Scientist: The target is a YbaK/EbsC family protein from Collinsella tanakaei, with this sequence: MPYPDCDAKNLFVRDDEKRAYYLITLMGDRRVDLKEFRRRCGTRPLSLASAGDLGFIMGLESGSVTPLGLLSDEERKAAFSLDADFADDIIGAHSNDNTATVWMQAADLVRVIENHGNEARVIEL

The starting minibinder is: HLVRRTMKFRIEIPNDPEKNEPPKVNLPLPLPKDVEGITVTARRESEGMTIVDLTITYLEEEDDDN

The predicted pose of the binder on its target:
Amino acid sequence: MPYPDCDAKNLFVRDDEKRAYYLITLMGDRRVDLKEFRRRCGTRPLSLASAGDLGFIMGLESGSVTPLGLLSDEERKAAFSLDADFADDIIGAHSNDNTATVWMQAADLVRVIENHGNEARVIEL
Amino acid sequence: HLVRRTMKFRIEIPNDPEKNEPPKVNLPLPLPKDVEGITVTARRESEGMTIVDLTITYLEEEDDDN
């Protein structure tokens, strides 16, 4: 079974009230446009979440953001947003302890996160 | 109304060059509800990595309400 080498870029952001958090996953060669994300999703102004937020919500360190960390978000504070250009592809994600790489259909990743209880969506850009 | 679904994973784990044994493989994510089966479809070693392919078959409620 062929698994292409597709790197993902993960960005963890929060709104200016520290009430809504978003994990955005896109192809590694793309740049995130937070103004466009804000416009498409109707969010408040966004900024990078702090290392404290990352640790508290997902138990991760700043150098190891992974969408699999949402499975440790017991309060379901963070929403998952997957770049639509990625949605029909296989995605690679590090395990939370960074000991392994998991390759899976991106649609299955979205489904796993939804089943955990977090909001998950596929977004253009 | 239940729908049968299949998820496929490839897990890549670096071998420890100081050990002569393969690494232990743990699922890095929780299982879906109503799992019917988990199958290792392939296991191999390549270039200092252990590579495991898994298939998980499970039932999921398909909700047609709004």

Where does it sit?

Colleague: Along a target strand running from A100 to Q105 and against nearby helices. The binder's first strand pairs with target T101 and W103 through backbone hydrogen bonds, while binder F9 rests on target V102 and M104. All structures and binding effects here are computed, not measured.

Scientist: Say whether changing the binder's E to I at position 12 raises predicted binding.

Colleague: It doesn't; binding is flat, so the starting design stays. This first-strand residue loses its hydrogen bond to target W103 but still lies against that ring and pairs with target T101. The side-chain bond seems dispensable.

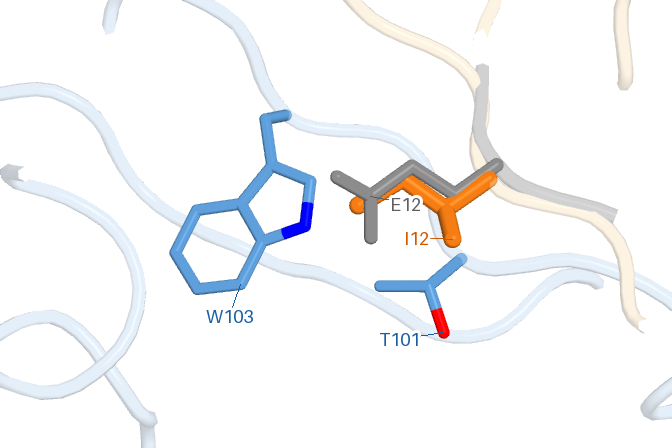
E to I at position 12, with the old side chain gray, the new one orange, and target T101 and W103 blue. The close-ups each come from a single predicted structure, whose polar contacts are dashed; only those that persist from model to model count as bonds in the text.

Scientist: What happens to modelled affinity with Y to A at position 58?

Colleague: It holds steady, and the mutation is dropped. The third-strand tyrosine only grazes target R111, and alanine makes no lasting contact. Binder L29 also leaves target V112, apparently at little cost.

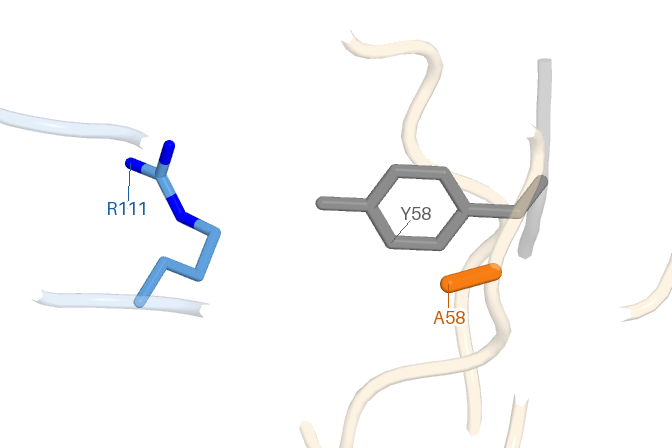
Y to A at position 58, with target R111.

Scientist: What is the expected outcome of P to K at position 14?

Colleague: Probably improved binding, making this variant the current lead. Proline only brushes target T99, whereas lysine forms a backbone hydrogen bond with it. Proline lacks a backbone NH, so replacing it plausibly extends the first strand's pairing. The binder also shifts, bringing its M7 against target R111 and losing some loop contacts.

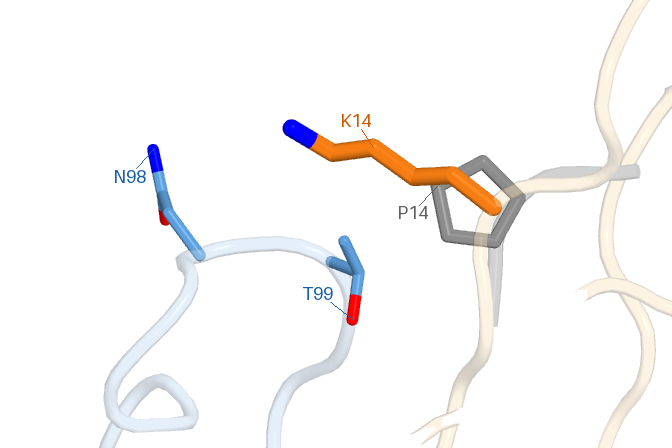
P to K at position 14, with target N98 and T99.

Scientist: Tighter or looser predicted binding after P to W at position 32?

Colleague: Neither, really, so proline stays. In this loop, tryptophan lies against target V112 and N115, which proline hardly reaches. The added contact brings no evident benefit.

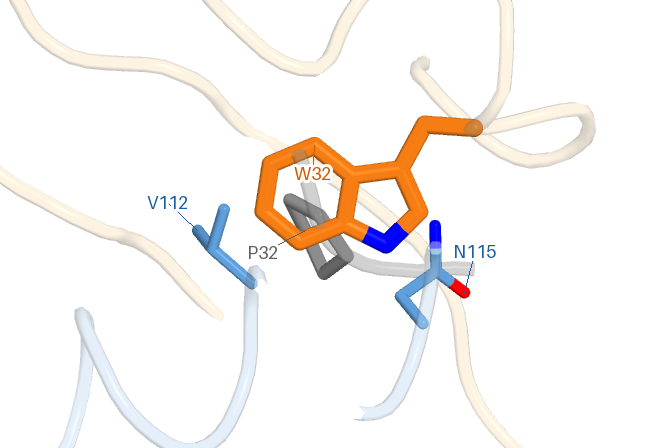
P to W at position 32, with target V112 and N115 and the old binder laid onto the new pose.

Scientist: Say whether R to I at position 10, with N to K at position 26, raises predicted binding.

Colleague: It doesn't; binding is flat, and neither is kept. Isoleucine retains the backbone bond to target W103 and contact with target Y3, but stops packing against the tryptophan. Loop position 26 loses a faint touch on target D97. At position 10, the backbone may matter most.

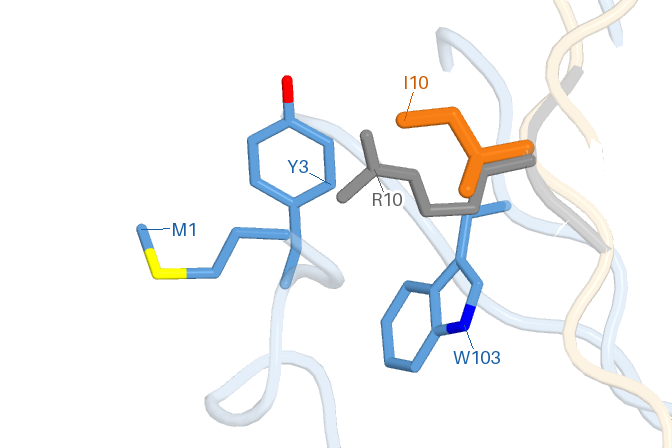
R to I at position 10, with target M1, Y3 and W103.

Scientist: What happens to computed affinity with I to F at position 13 and L to M at position 31?

Colleague: It holds steady, so the current lead stands. On the first strand, phenylalanine settles against target A100, which isoleucine only skims, while loop position 31 loses its slight contact with target V112. The binder shifts and its K14 loses the backbone bond to target T99, so gains and losses may cancel.

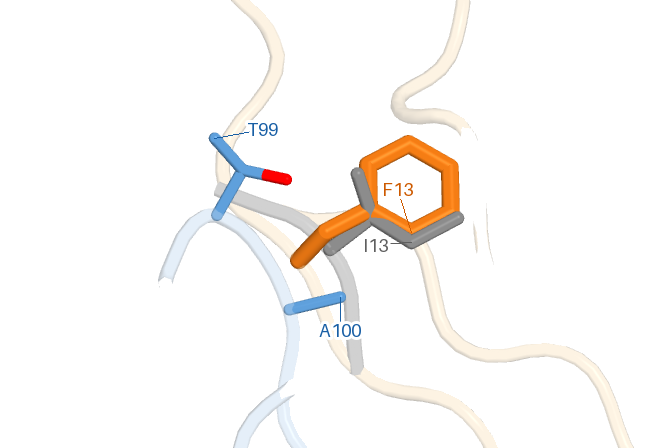
I to F at position 13, with target T99 and A100.

Scientist: What is the expected outcome of E to D at position 12 with K to R at position 33?

Colleague: Probably unchanged binding, and neither carries forward. The shorter aspartate keeps the hydrogen bonds to target T101 and W103 but no longer rests on the ring. Loop position 33 gives up a marginal contact with target N115.

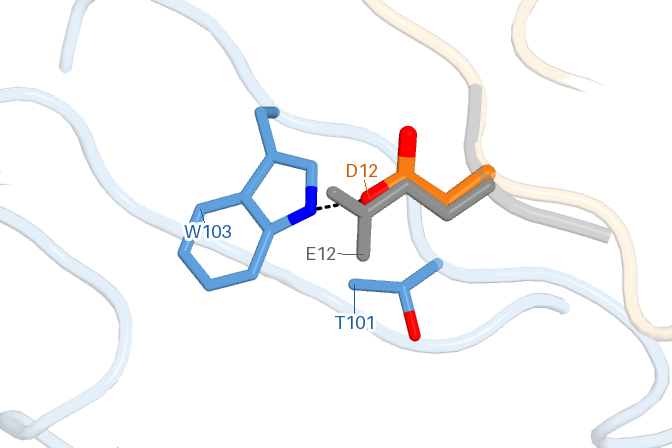
E to D at position 12, with target T101 and W103.

Scientist: Tighter or looser after R to P at position 44 and E to D at position 47?

Colleague: Tighter, by prediction, and both enter the current lead. Neither position, in the second strand and a loop respectively, holds a target contact before or after. Elsewhere, binder F9 and L29 gain packing with target V112, and binder P30 with target N115, while binder M7 and R10 lose some. The effect may be indirect, and neither mutation can be credited alone.

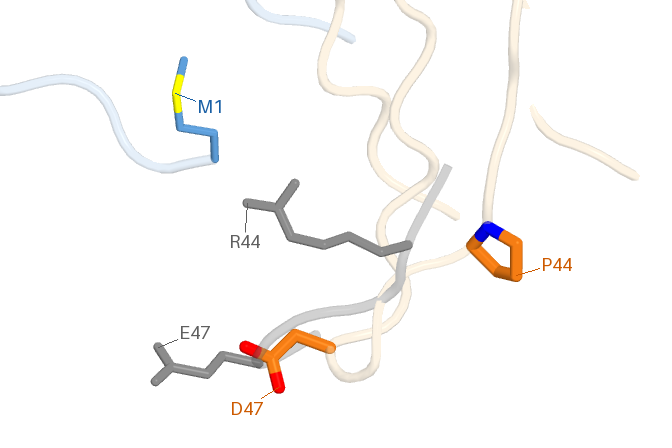
R to P at position 44 and E to D at position 47, with target M1.

Scientist: Say whether R to V at position 10, with I to Q at position 11, raises predicted binding.

Colleague: It doesn't; it lowers it sharply, so both are dropped. Valine keeps the backbone bond to target W103. Glutamine still meets target V102, but puts a polar amide where isoleucine offers hydrocarbon. Binder F9, E12 and V25 also lose contacts. Since position 10 tolerates the similar isoleucine, glutamine is the likelier cause, though it isn't isolated.

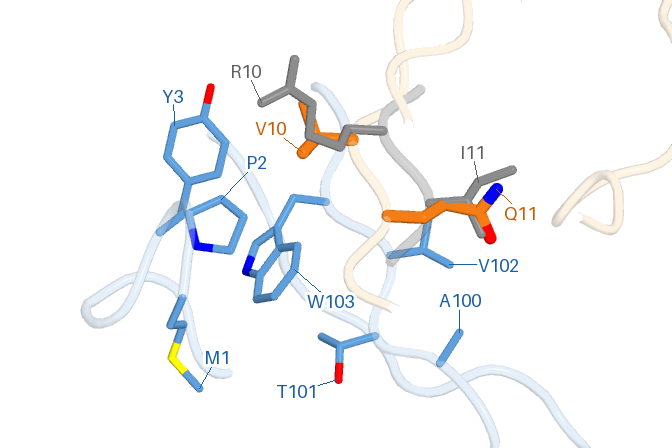
R to V at position 10 and I to Q at position 11, with target residues including Y3, V102 and W103.

Scientist: What happens to modelled affinity with K to R at position 24 and L to P at position 29?

Colleague: It falls, and neither loop mutation is kept. Arginine loses the backbone hydrogen bond that lysine makes to target T99. Proline touches target V112 as leucine does, but binder L27 comes off target V102 and binder P30 off target V112. Proline's rigidity may distort the loop.

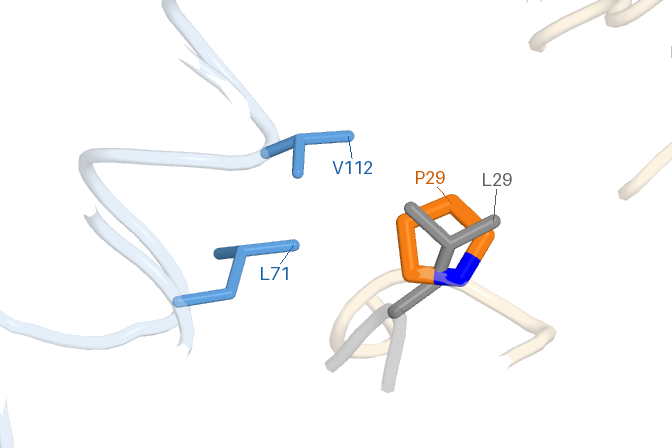
L to P at position 29, with target L71 and V112.

Scientist: What is the expected outcome of S to N at position 46?

Colleague: Probably unchanged binding, so serine remains. Both are small polar residues, and neither engages the target from this spot on the second strand.

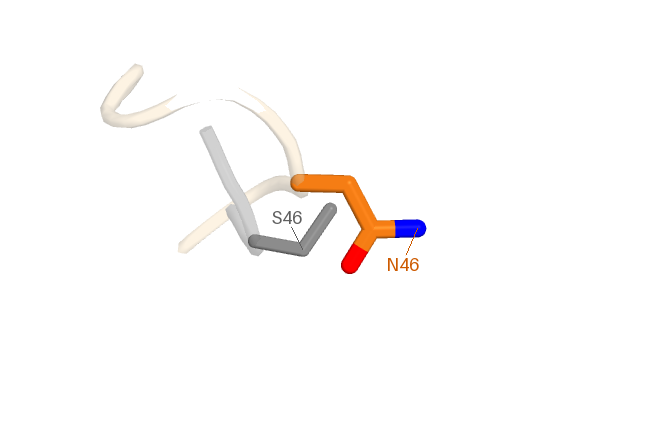
S to N at position 46, with no target residue near enough to draw.

Scientist: Tighter or looser predicted binding after I to P at position 13 and E to Y at position 60?

Colleague: Looser, so the current lead stands. Tyrosine removes the third strand's salt bridge to target R111 and finds no replacement contact. Proline, like isoleucine, only grazes target T99 and A100, but may strain the first strand. Either could outweigh the contacts gained elsewhere.

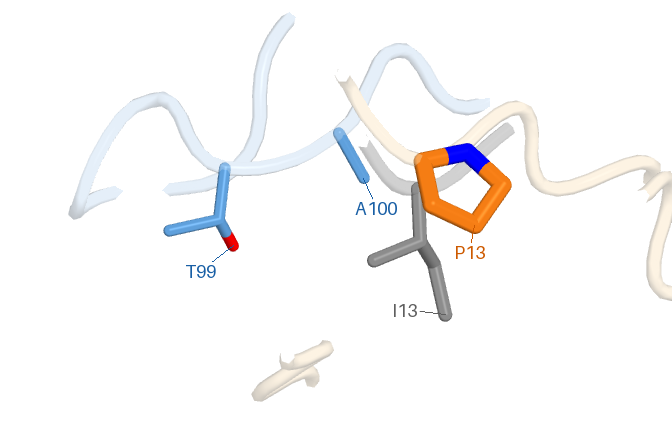
I to P at position 13, with target T99 and A100.

Scientist: Say whether N to G at position 20, with P to L at position 23, raises predicted binding.

Colleague: It does, and this variant becomes the current lead. Neither original loop residue has a lasting target contact, nor does glycine, but leucine reaches target T99. Binder K14 also settles against that threonine and hydrogen-bonds to the backbone of target N98. A more flexible loop may help leucine meet the threonine's methyl group, though the mutations' shares can't be separated.

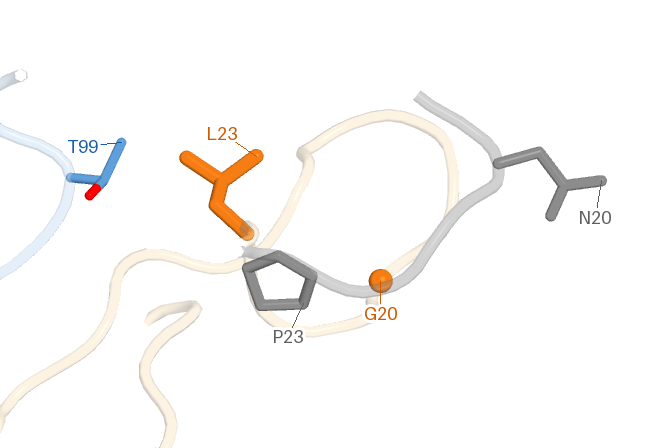
P to L at position 23 and N to G at position 20, with target T99.

Scientist: What happens to computed affinity with V to L at position 25 and Y to D at position 58?

Colleague: It falls steeply, and both are discarded. Aspartate turns a hydrogen bond with target R111 into a salt bridge, but leucine hardly touches target A100, where valine sits closely. Binder L23 leaves target T99, and binder K14 loses its bond to target N98. Perhaps the longer leucine displaces the loop, although aspartate may contribute.

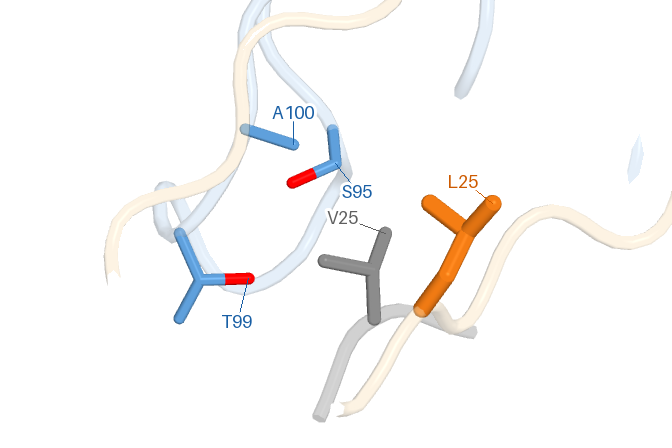
V to L at position 25, with target S95, T99 and A100.

Scientist: What is the expected outcome of F to Y at position 9 with L to E at position 23?

Colleague: Probably greatly diminished binding, so neither is kept. Tyrosine stays on target V102 and M104 but loses target V112, and glutamate abandons target T99. Binder M7 and P30 lose helix contacts too. Both mutations add polarity where nonpolar side chains pack, which may explain the drop.

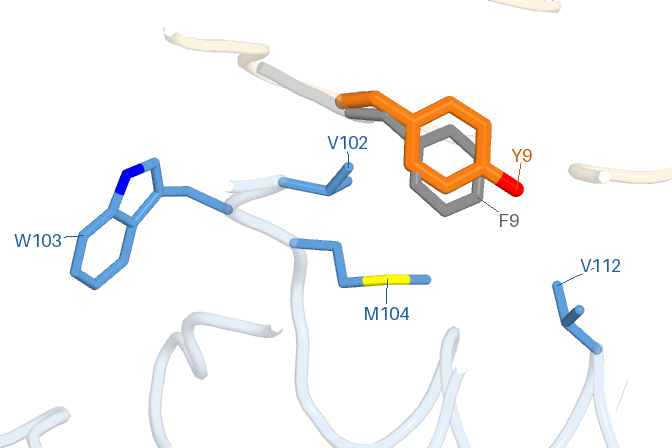
F to Y at position 9, with target V102, W103, M104 and V112.

Scientist: Tighter or looser predicted binding after L to K at position 27?

Colleague: Much looser, so leucine stays. It rests on target V102, whereas lysine lies against target L71 and hydrogen-bonds to its backbone. That bond probably can't repay the lost packing and the cost of placing a charge among hydrophobic residues.

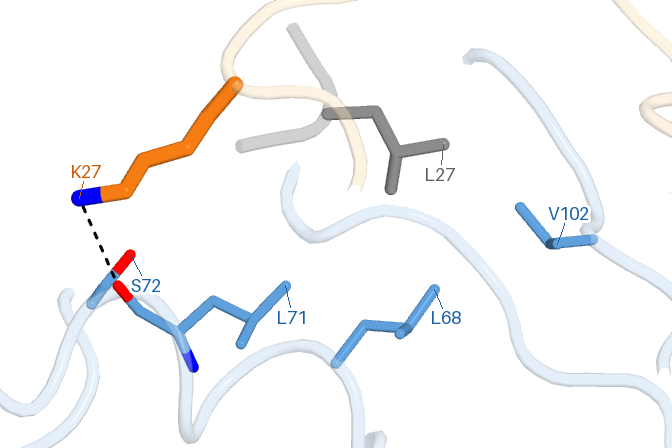
L to K at position 27, with target L68, L71, S72 and V102.

Scientist: Say whether E to K at position 12, with I to R at position 13, raises predicted binding.

Colleague: It doesn't; it lowers it greatly, and both are dropped. Lysine keeps the strand pairing but loses the hydrogen bond to target W103. Isoleucine loses that bond harmlessly, so more must be involved. Arginine presses on target T99, binder L23 leaves it, and binder K14 loses its bond to target N98. Crowding or added positive charge could be responsible.

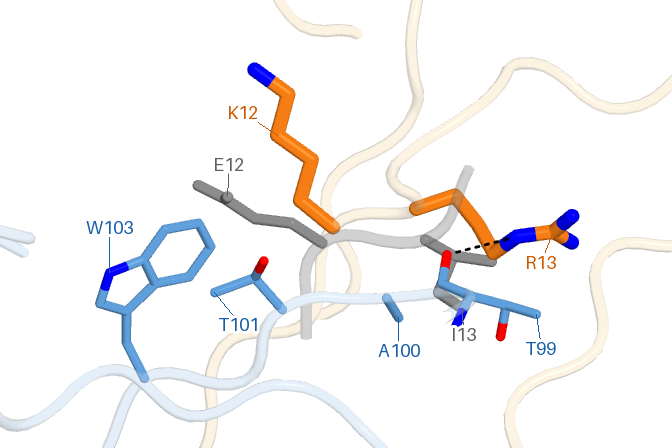
E to K at position 12 and I to R at position 13, with target T99, A100, T101 and W103.

Scientist: Which design comes out best overall?

Colleague: The one combining P to K at position 14, N to G at position 20, P to L at position 23, R to P at position 44 and E to D at position 47. It is predicted to bind far better than the start, with a confidently modelled interface: HLVRRTMKFRIEIKNDPEKGEPLKVNLPLPLPKDVEGITVTARPESDGMTIVDLTITYLEEEDDDN

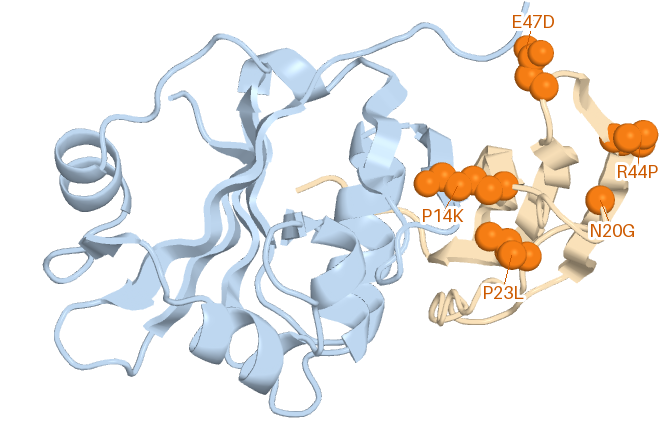
The final complex, with the target pale blue, the binder pale orange and side chains that differ from the start as orange spheres.

Scientist: So what does this target want from a binder?

Colleague: The predictions favor a strand whose positions 10, 12 and 14 pair through the backbone with target W103, T101 and T99. Position 10 accepts arginine or isoleucine, position 12 an acid or isoleucine, and position 14 does better with lysine than proline.

They also favor nonpolar side chains alongside: binder F9, I11 and L27 around target V102, binder V25 on target A100, binder L23 on target T99, and binder P30 against the target helices. An acid at binder position 60 complements target R111.

The clearest thing to avoid is lysine at binder position 27. Paired mutations also caution against added polarity at positions 9, 11 and 23, more bulk at 25, proline at 13 or 29, and positive charges at 12 and 13 together.